# Minibinder design against trafficking protein particle complex subunit 6A

The target was trafficking protein particle complex subunit 6A from placental mammals, a component of the TRAPP vesicle-trafficking machinery.

Target sequence: MADTVLFEFLHTEMVAELWAHDPDPGPGGQKMSLSVLEGMGFRVGQALGERLPRETLAFREELDVLKFLCKDLWVAVFQKQMDSLRTNHQGTYVLQDNSFPLLLPMASGLQYLEEAPKFLAFTCGLLRGALYTLGIESVVTASVAALPVCKFQVVIPKS

The site was mostly helical. It combined a hydrophobic surface (including L6, F7, F9, L10, M14, M40, V44, A47 and L48) with acidic E13 and E17 and basic R43 and R51. The starting design, a 64-residue minibinder, met it mainly through helices 3 and 4.

Starting sequence: MKISKEELKNLTFKELEEKLKSGKIPEEYRIQMLIIYVFLTGMNLTEEEKDEKLKKFAKRLIKQ

A model of the two together, with the target as the first chain:
Amino acid sequence: MADTVLFEFLHTEMVAELWAHDPDPGPGGQKMSLSVLEGMGFRVGQALGERLPRETLAFREELDVLKFLCKDLWVAVFQKQMDSLRTNHQGTYVLQDNSFPLLLPMASGLQYLEEAPKFLAFTCGLLRGALYTLGIESVVTASVAALPVCKFQVVIPKS
Amino acid sequence: MKISKEELKNLTFKELEEKLKSGKIPEEYRIQMLIIYVFLTGMNLTEEEKDEKLKKFAKRLIKQ
């Protein structure tokens, strides 16, 4: 058996529990459940940002924090690193995982694209929460152009 | 003093909280047990349901 990352198991159980309590959500009910997922991700991200081994105060610039997300944090959760990190140097970053674990079970069917928000909301929260704990407020969105590739856009407003 | 793998498998939710605060969780499982803790606090679960799911998740973690 391929080693299944514990996080995939936890995430699957969490989604099942949230949707079991609201089996026929209208559009508002779906938004509430996705908001709960993002919020739980945010709390995990805060906890990880506080507790993962990292160079204490070694973040010399914003990019160093984003590199920490792609390496240390991603390894802690998904047991892999992200494949790329790109920036427009104006506060927008794109973090890309070419084989995103939460999308792998669904890579065989087109209907899974419609279900993608259930499998991305937590992770968007995770990234936002880790950034928040490290002193960076952000907006994180995810997109899937082709399964199982996932791009996470991180926008850090310039003040 | 760290608790054993067998003790990890049998923690209640309240015990998990205490062990995380006191640093008793073996280092190799600390981050994942913290993730489990946050997951369980975010769900709308009774204490018995938290204990039940914790046991399930901890067994899965240690089996890996």
């Amino acid at each position: 058996m391929a080693d299944t990352v514990l996080f995939e198991f936890l995430h699957t159980e969490m989604v099942a529990e949230l949707w079991a309590h609201d089996p026929d959500p209208g559009p508002g009910g779906q938004k509430m459940s996705l908001s709960v997922l993002e919020g739980m991700g945010f709390r995990v991200g805060q906890a990880l940002g506080e507790r993962l081994p990292r160079e204490t105060l070694a973040f010399r610039e914003e990019l160093d924090v984003l590199k920490f997300l792609c390496k240390d944090l991603w390894v802690a959760v998904f047991q892999k690193q992200m494949d790329s990190l790109r920036t427009n140097h104006q506060g927008t970053y794109v973090l890309q995982d070419n084989s995103f674990p939460l999308l792998l079970p669904m890579a065989s069917g087109l209907q899974y694209l419609e279900e993608a928000p259930k499998f991305l909301a937590f992770t968007c929260g995770l990234l936002r929460g880790a950034l928040y704990t490290l002193g960076i407020e952000s907006v994180v969105t995810a997109s899937v152009a082709a399964l199982p590739v996932c791009k996470f856009q991180v926008v850090i407003p310039k003040s | 003093m760290k608790i054993s793998k067998e003790e990890l498998k049998n923690l209640t939710f309240k015990e998990l909280e205490e062990k995380l605060k006191s640093g008793k969780i073996p280092e190799e499982y600390r981050i994942q047990m913290l993730i489990i803790y946050v997951f369980l606090t975010g769900m709308n679960l009774t204490e018995e349901e938290k204990d039940e799911k914790l046991k399930k998740f901890a067994k899965r973690l240690i089996k890996q």

All structures and effects on binding described here were computed rather than measured. Each variant was built on and compared with the working design, the best one up to that point. Mutations always refer to the binder.

Variant 1. L61V with Q64K ranked about level with the starting design, and neither was kept. On helix 4, the smaller V61 still rested on target L6. The terminal K64 only grazed target D3, giving up glutamine's contact with L6 and its hydrogen bond to the T4 backbone, apparently at little net cost.

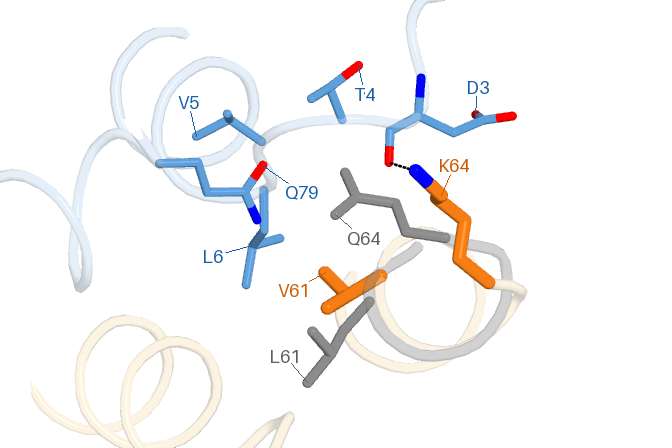
Q64K and L61V near target D3, T4 and L6, with old side chains in gray, new ones in orange and target residues in blue. The close-ups each come from a single predicted structure, whose polar contacts are dashed; the discussion ignores those that don't recur across predictions.

Variant 2. V38N and L61V brought no clear predicted change and were set aside. Polar N38 on helix 3 lay against target R43 and V44 as valine had, and V61 again met L6. The binder lost the T41 hydrogen bond to R43 and the K53 salt bridge to E13 without an evident penalty.

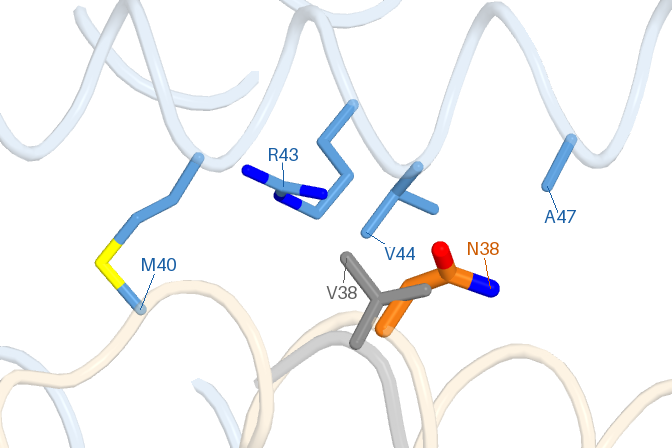
V38N with target M40, R43, V44 and A47.

Variant 3. The calculation was indifferent to T41S with L61E, so the working design stood. S41 on helix 3 did not hold threonine's hydrogen bond to target R43. Even glutamate at 61 stayed against target L6, suggesting an exposed position where the side chain's carbon stem was enough.

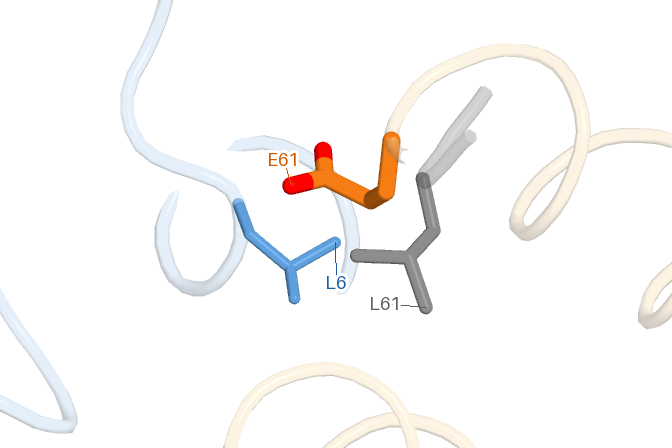
L61E beside target L6.

Variant 4. K56L plus Q64N was expected to bind about as well as the working design and was not adopted. L56 on helix 4 kept the contact with target F9 but, lacking a charge, lost the salt bridge to E13. The shorter N64 made no lasting contact. Neither of the original polar interactions appeared essential.

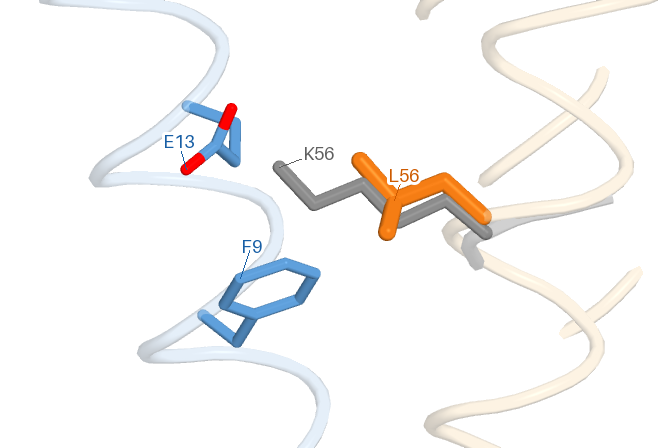
K56L with target F9 and E13.

Variant 5. L34E and K53R left the ranking essentially unchanged and were dropped. E34 on helix 3 still touched target A47, but lost leucine's contact with R51 and formed no salt bridge in its place. R53 on helix 4 paired with target E17 alone, whereas lysine had also reached E13.

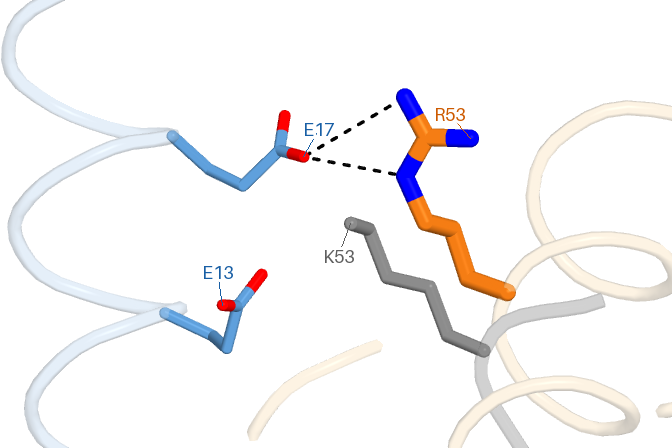
K53R facing target E13 and E17.

Variant 6. V38I with F39Y gave neither a predicted gain nor a loss, and the working design stayed. I38 retained valine's partners, target R43 and V44. Y39 on helix 3 kept L10 and M14 but exchanged F7, H11, V44 and F122 for M40, perhaps because its hydroxyl was harder to bury.

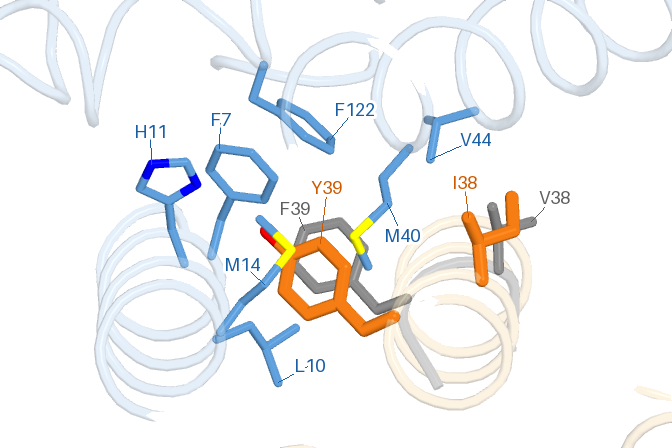
F39Y and V38I among target F7, L10, H11, M14, M40, V44 and F122.

Variant 7. R30F with L34I ranked better and became the working design. On helix 3, R30 had made no stable contact, whereas F30 lay against target R51. I34 met V44 and A47 in place of A47 and R51. The binder shifted, bringing its I35 onto target F7 and L10 and drawing its F39 away from them. Removing a positive charge near R51 and reseating the helix may both have helped, though the mutations were not tested separately.

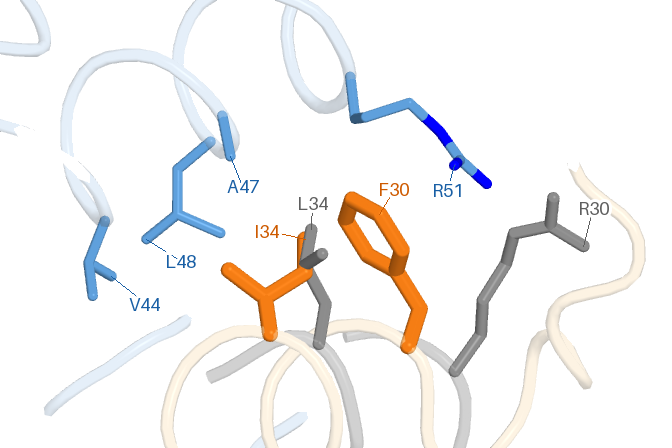
L34I and R30F with target V44, A47, L48 and R51.

Variant 8. V38L and R60Y were predicted to impair binding and were discarded. Y60 on helix 4 added target V5 to arginine's contacts with L6 and F9. L38, however, lost target M40, and binder I34 came away from V44 and A47. Leucine's shape may have unsettled helix 3, but the tyrosine could also have been responsible.

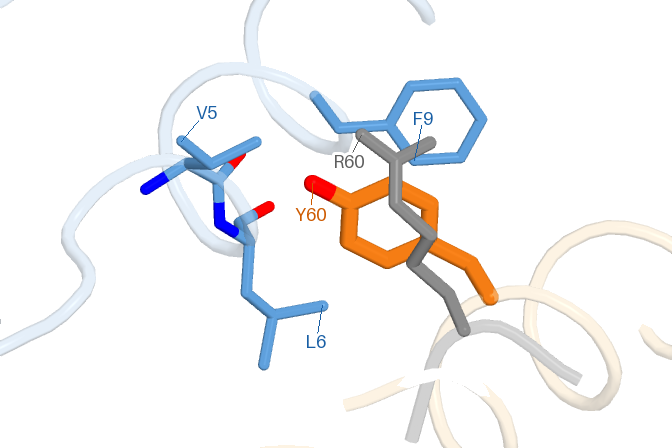
R60Y beside target V5, L6 and F9.

Variant 9. E28K with Q32M, both on helix 3, was favored by the calculation and carried forward. Q32 had lain against target L6, while M32 spread across A2, L6 and F7, a patch that plausibly suited a flexible nonpolar side chain. K28 merely brushed target M1, where glutamate had made no regular contact, although its charge may have contributed.

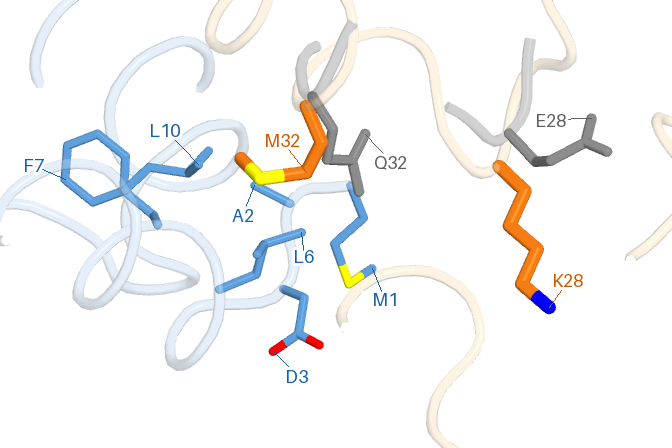
Q32M and E28K near target M1, A2, D3, L6, F7 and L10.

Variant 10. L45F with K53R produced a predicted gain, and both were retained. In the loop after helix 3, F45 reached target E17, which leucine had not engaged. R53 formed the same salt bridge to E17 as lysine. The new ring contact was the more visible explanation, but the arginine's share could not be separated.

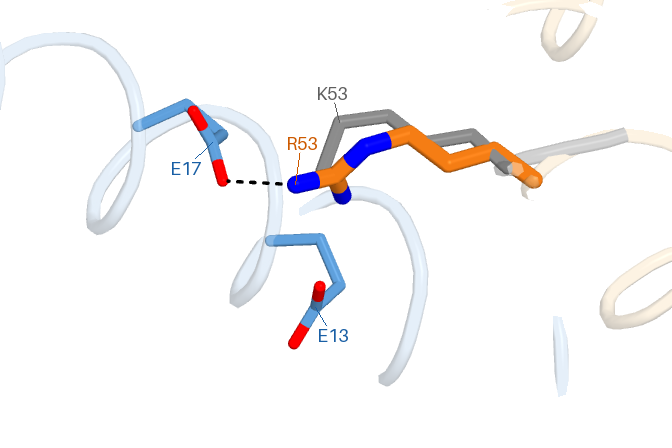
K53R with target E13 and E17.

Variant 11. The design carrying T41S and G42T was expected to be a stronger binder and took over as the working design. At the end of helix 3, G42 had only skimmed the target. T42 rested on M40 and hydrogen-bonded to R43, a sensible use of a side chain with both a methyl and a hydroxyl. S41 this time preserved the hydrogen bond to R43.

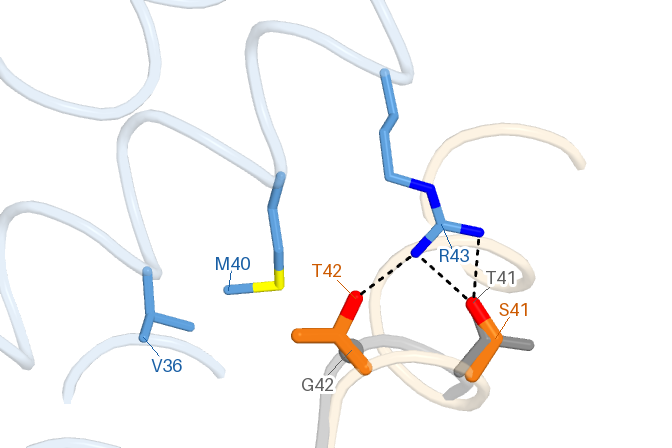
G42T and T41S near target V36, M40 and R43.

Variant 12. L20E with L61K caused a large predicted loss and was rejected. K61 stayed on target L6 and gained a salt bridge to D3, and neither residue at position 20 on helix 2 held a target contact. The contacts therefore did not explain the result. Since position 61 had tolerated other changes, one possibility was that L20 supported the binder's own fold.

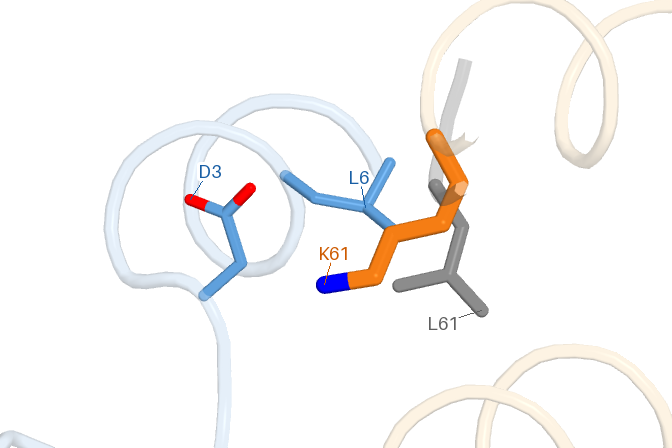
L61K with target D3 and L6.

Variant 13. F30E and Y37N, both on helix 3, ranked much the same as the working design and were not kept. E30 replaced the ring's contact with target R51 by a salt bridge, suggesting that either chemistry could serve there. N37 gave up only tyrosine's faint touch on target R43.

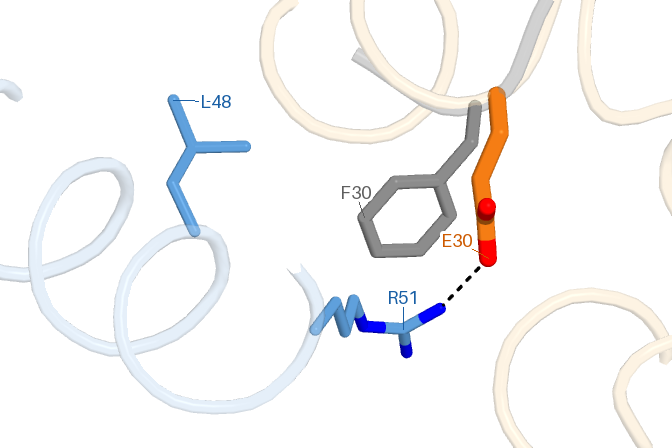
F30E beside target L48 and R51.

Variant 14. L20Y with R53Q was strongly disfavored by the calculation and went no further. R53 had by now bridged target E13 and E17, whereas neutral Q53 scarcely reached E17. Y20 grazed target R51 and P53, and the binder moved, with I34 leaving target V44. Lost charge pairing, disturbed packing around position 20, or both could have accounted for the drop.

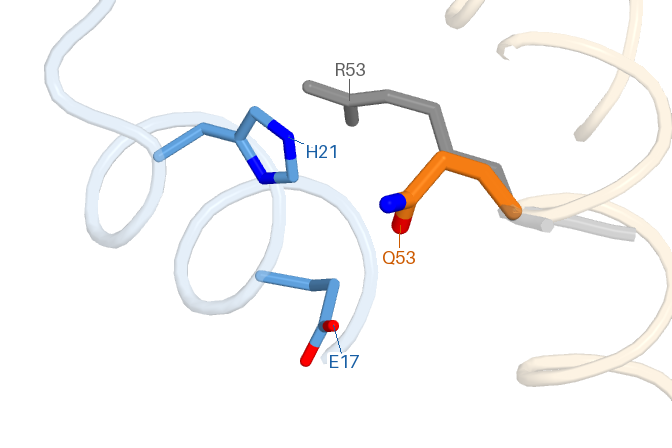
R53Q with target E17 and H21, the old binder laid onto the new pose.

Variant 15. With T42Q and R53H, the design was expected to be a weaker binder, so neither was adopted. Q42 kept threonine's interactions with target M40 and R43 and added V36. The shorter, mostly uncharged H53 lost the salt bridges to E13 and E17. That seemed the likelier cause, even though binder K56 picked up E13.

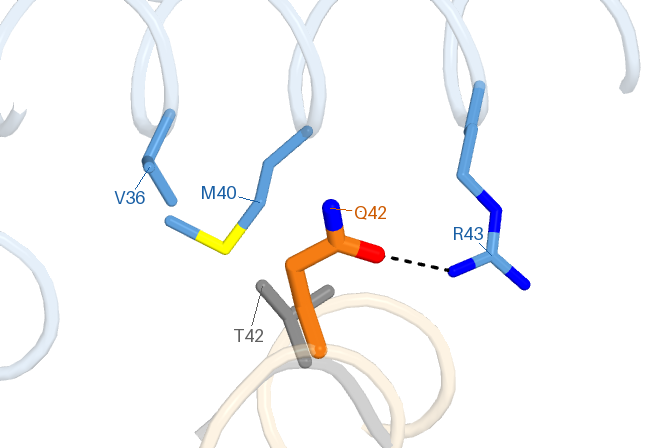
T42Q with target V36, M40 and R43.

Variant 16. I31T with F57Y was predicted to improve binding and was accepted. On helix 3, the smaller T31 kept target L48 and A76, released M1 and A2, and gained V77. On helix 4, Y57 preserved the ring contacts with F9 and L10 while its hydroxyl bonded to E13. Tyrosine plausibly suited this border between nonpolar and acidic surface, though either mutation may have supplied the gain.

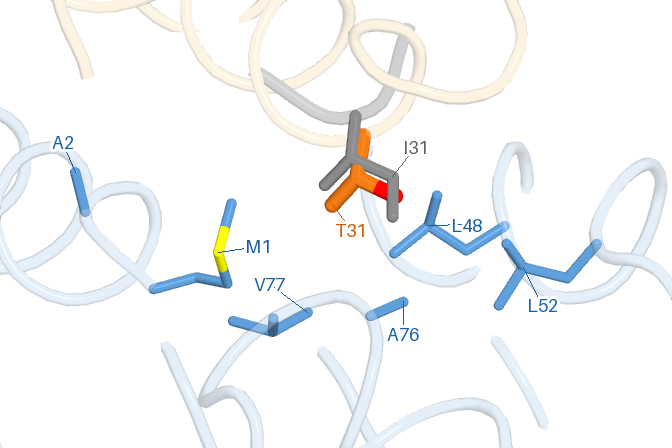
I31T among target M1, A2, L48, L52, A76 and V77.

Variant 16 was the best design overall, ranking far better than the start with a confidently predicted interface. It carried E28K, R30F, I31T, Q32M, L34I, T41S, G42T, L45F, K53R and F57Y.

Final sequence: MKISKEELKNLTFKELEEKLKSGKIPEKYFTMMIIIYVFLSTMNFTEEEKDERLKKYAKRLIKQ

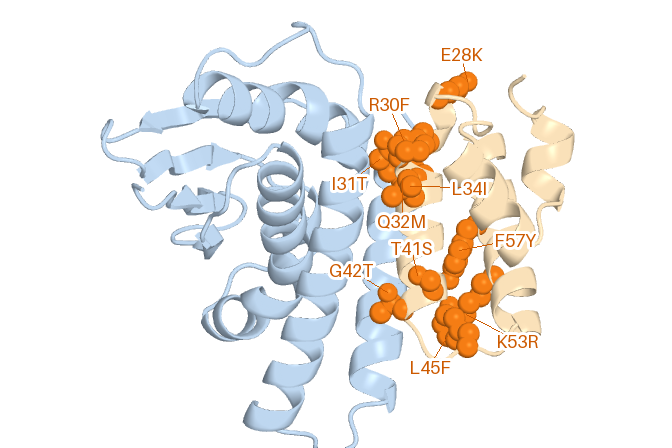
The final complex, with the target in pale blue, the binder in pale orange and side chains that differ from the start as orange spheres.

The predictions favored a largely nonpolar face on binder helix 3. M32, I35 and I36 covered target L6, F7 and L10, while F30, T31, I34 and V38 covered the stretch from M40 to R51. Small hydroxyl side chains at binder positions 41 and 42 suited target R43, and binder F39, M43 and F45 gathered around target E17. On helix 4, the favored arrangement was a long cationic side chain at 53 for target E13 and E17, and a tyrosine at 57 spanning F9, L10 and E13.

Because mutations came in pairs, these preferences remained inferences. The calculations argued against replacing binder L20, neutralizing position 53, or combining V38L with R60Y. Binder positions 56, 61 and 64 appeared more forgiving, and an added contact or salt bridge did not by itself guarantee a predicted gain.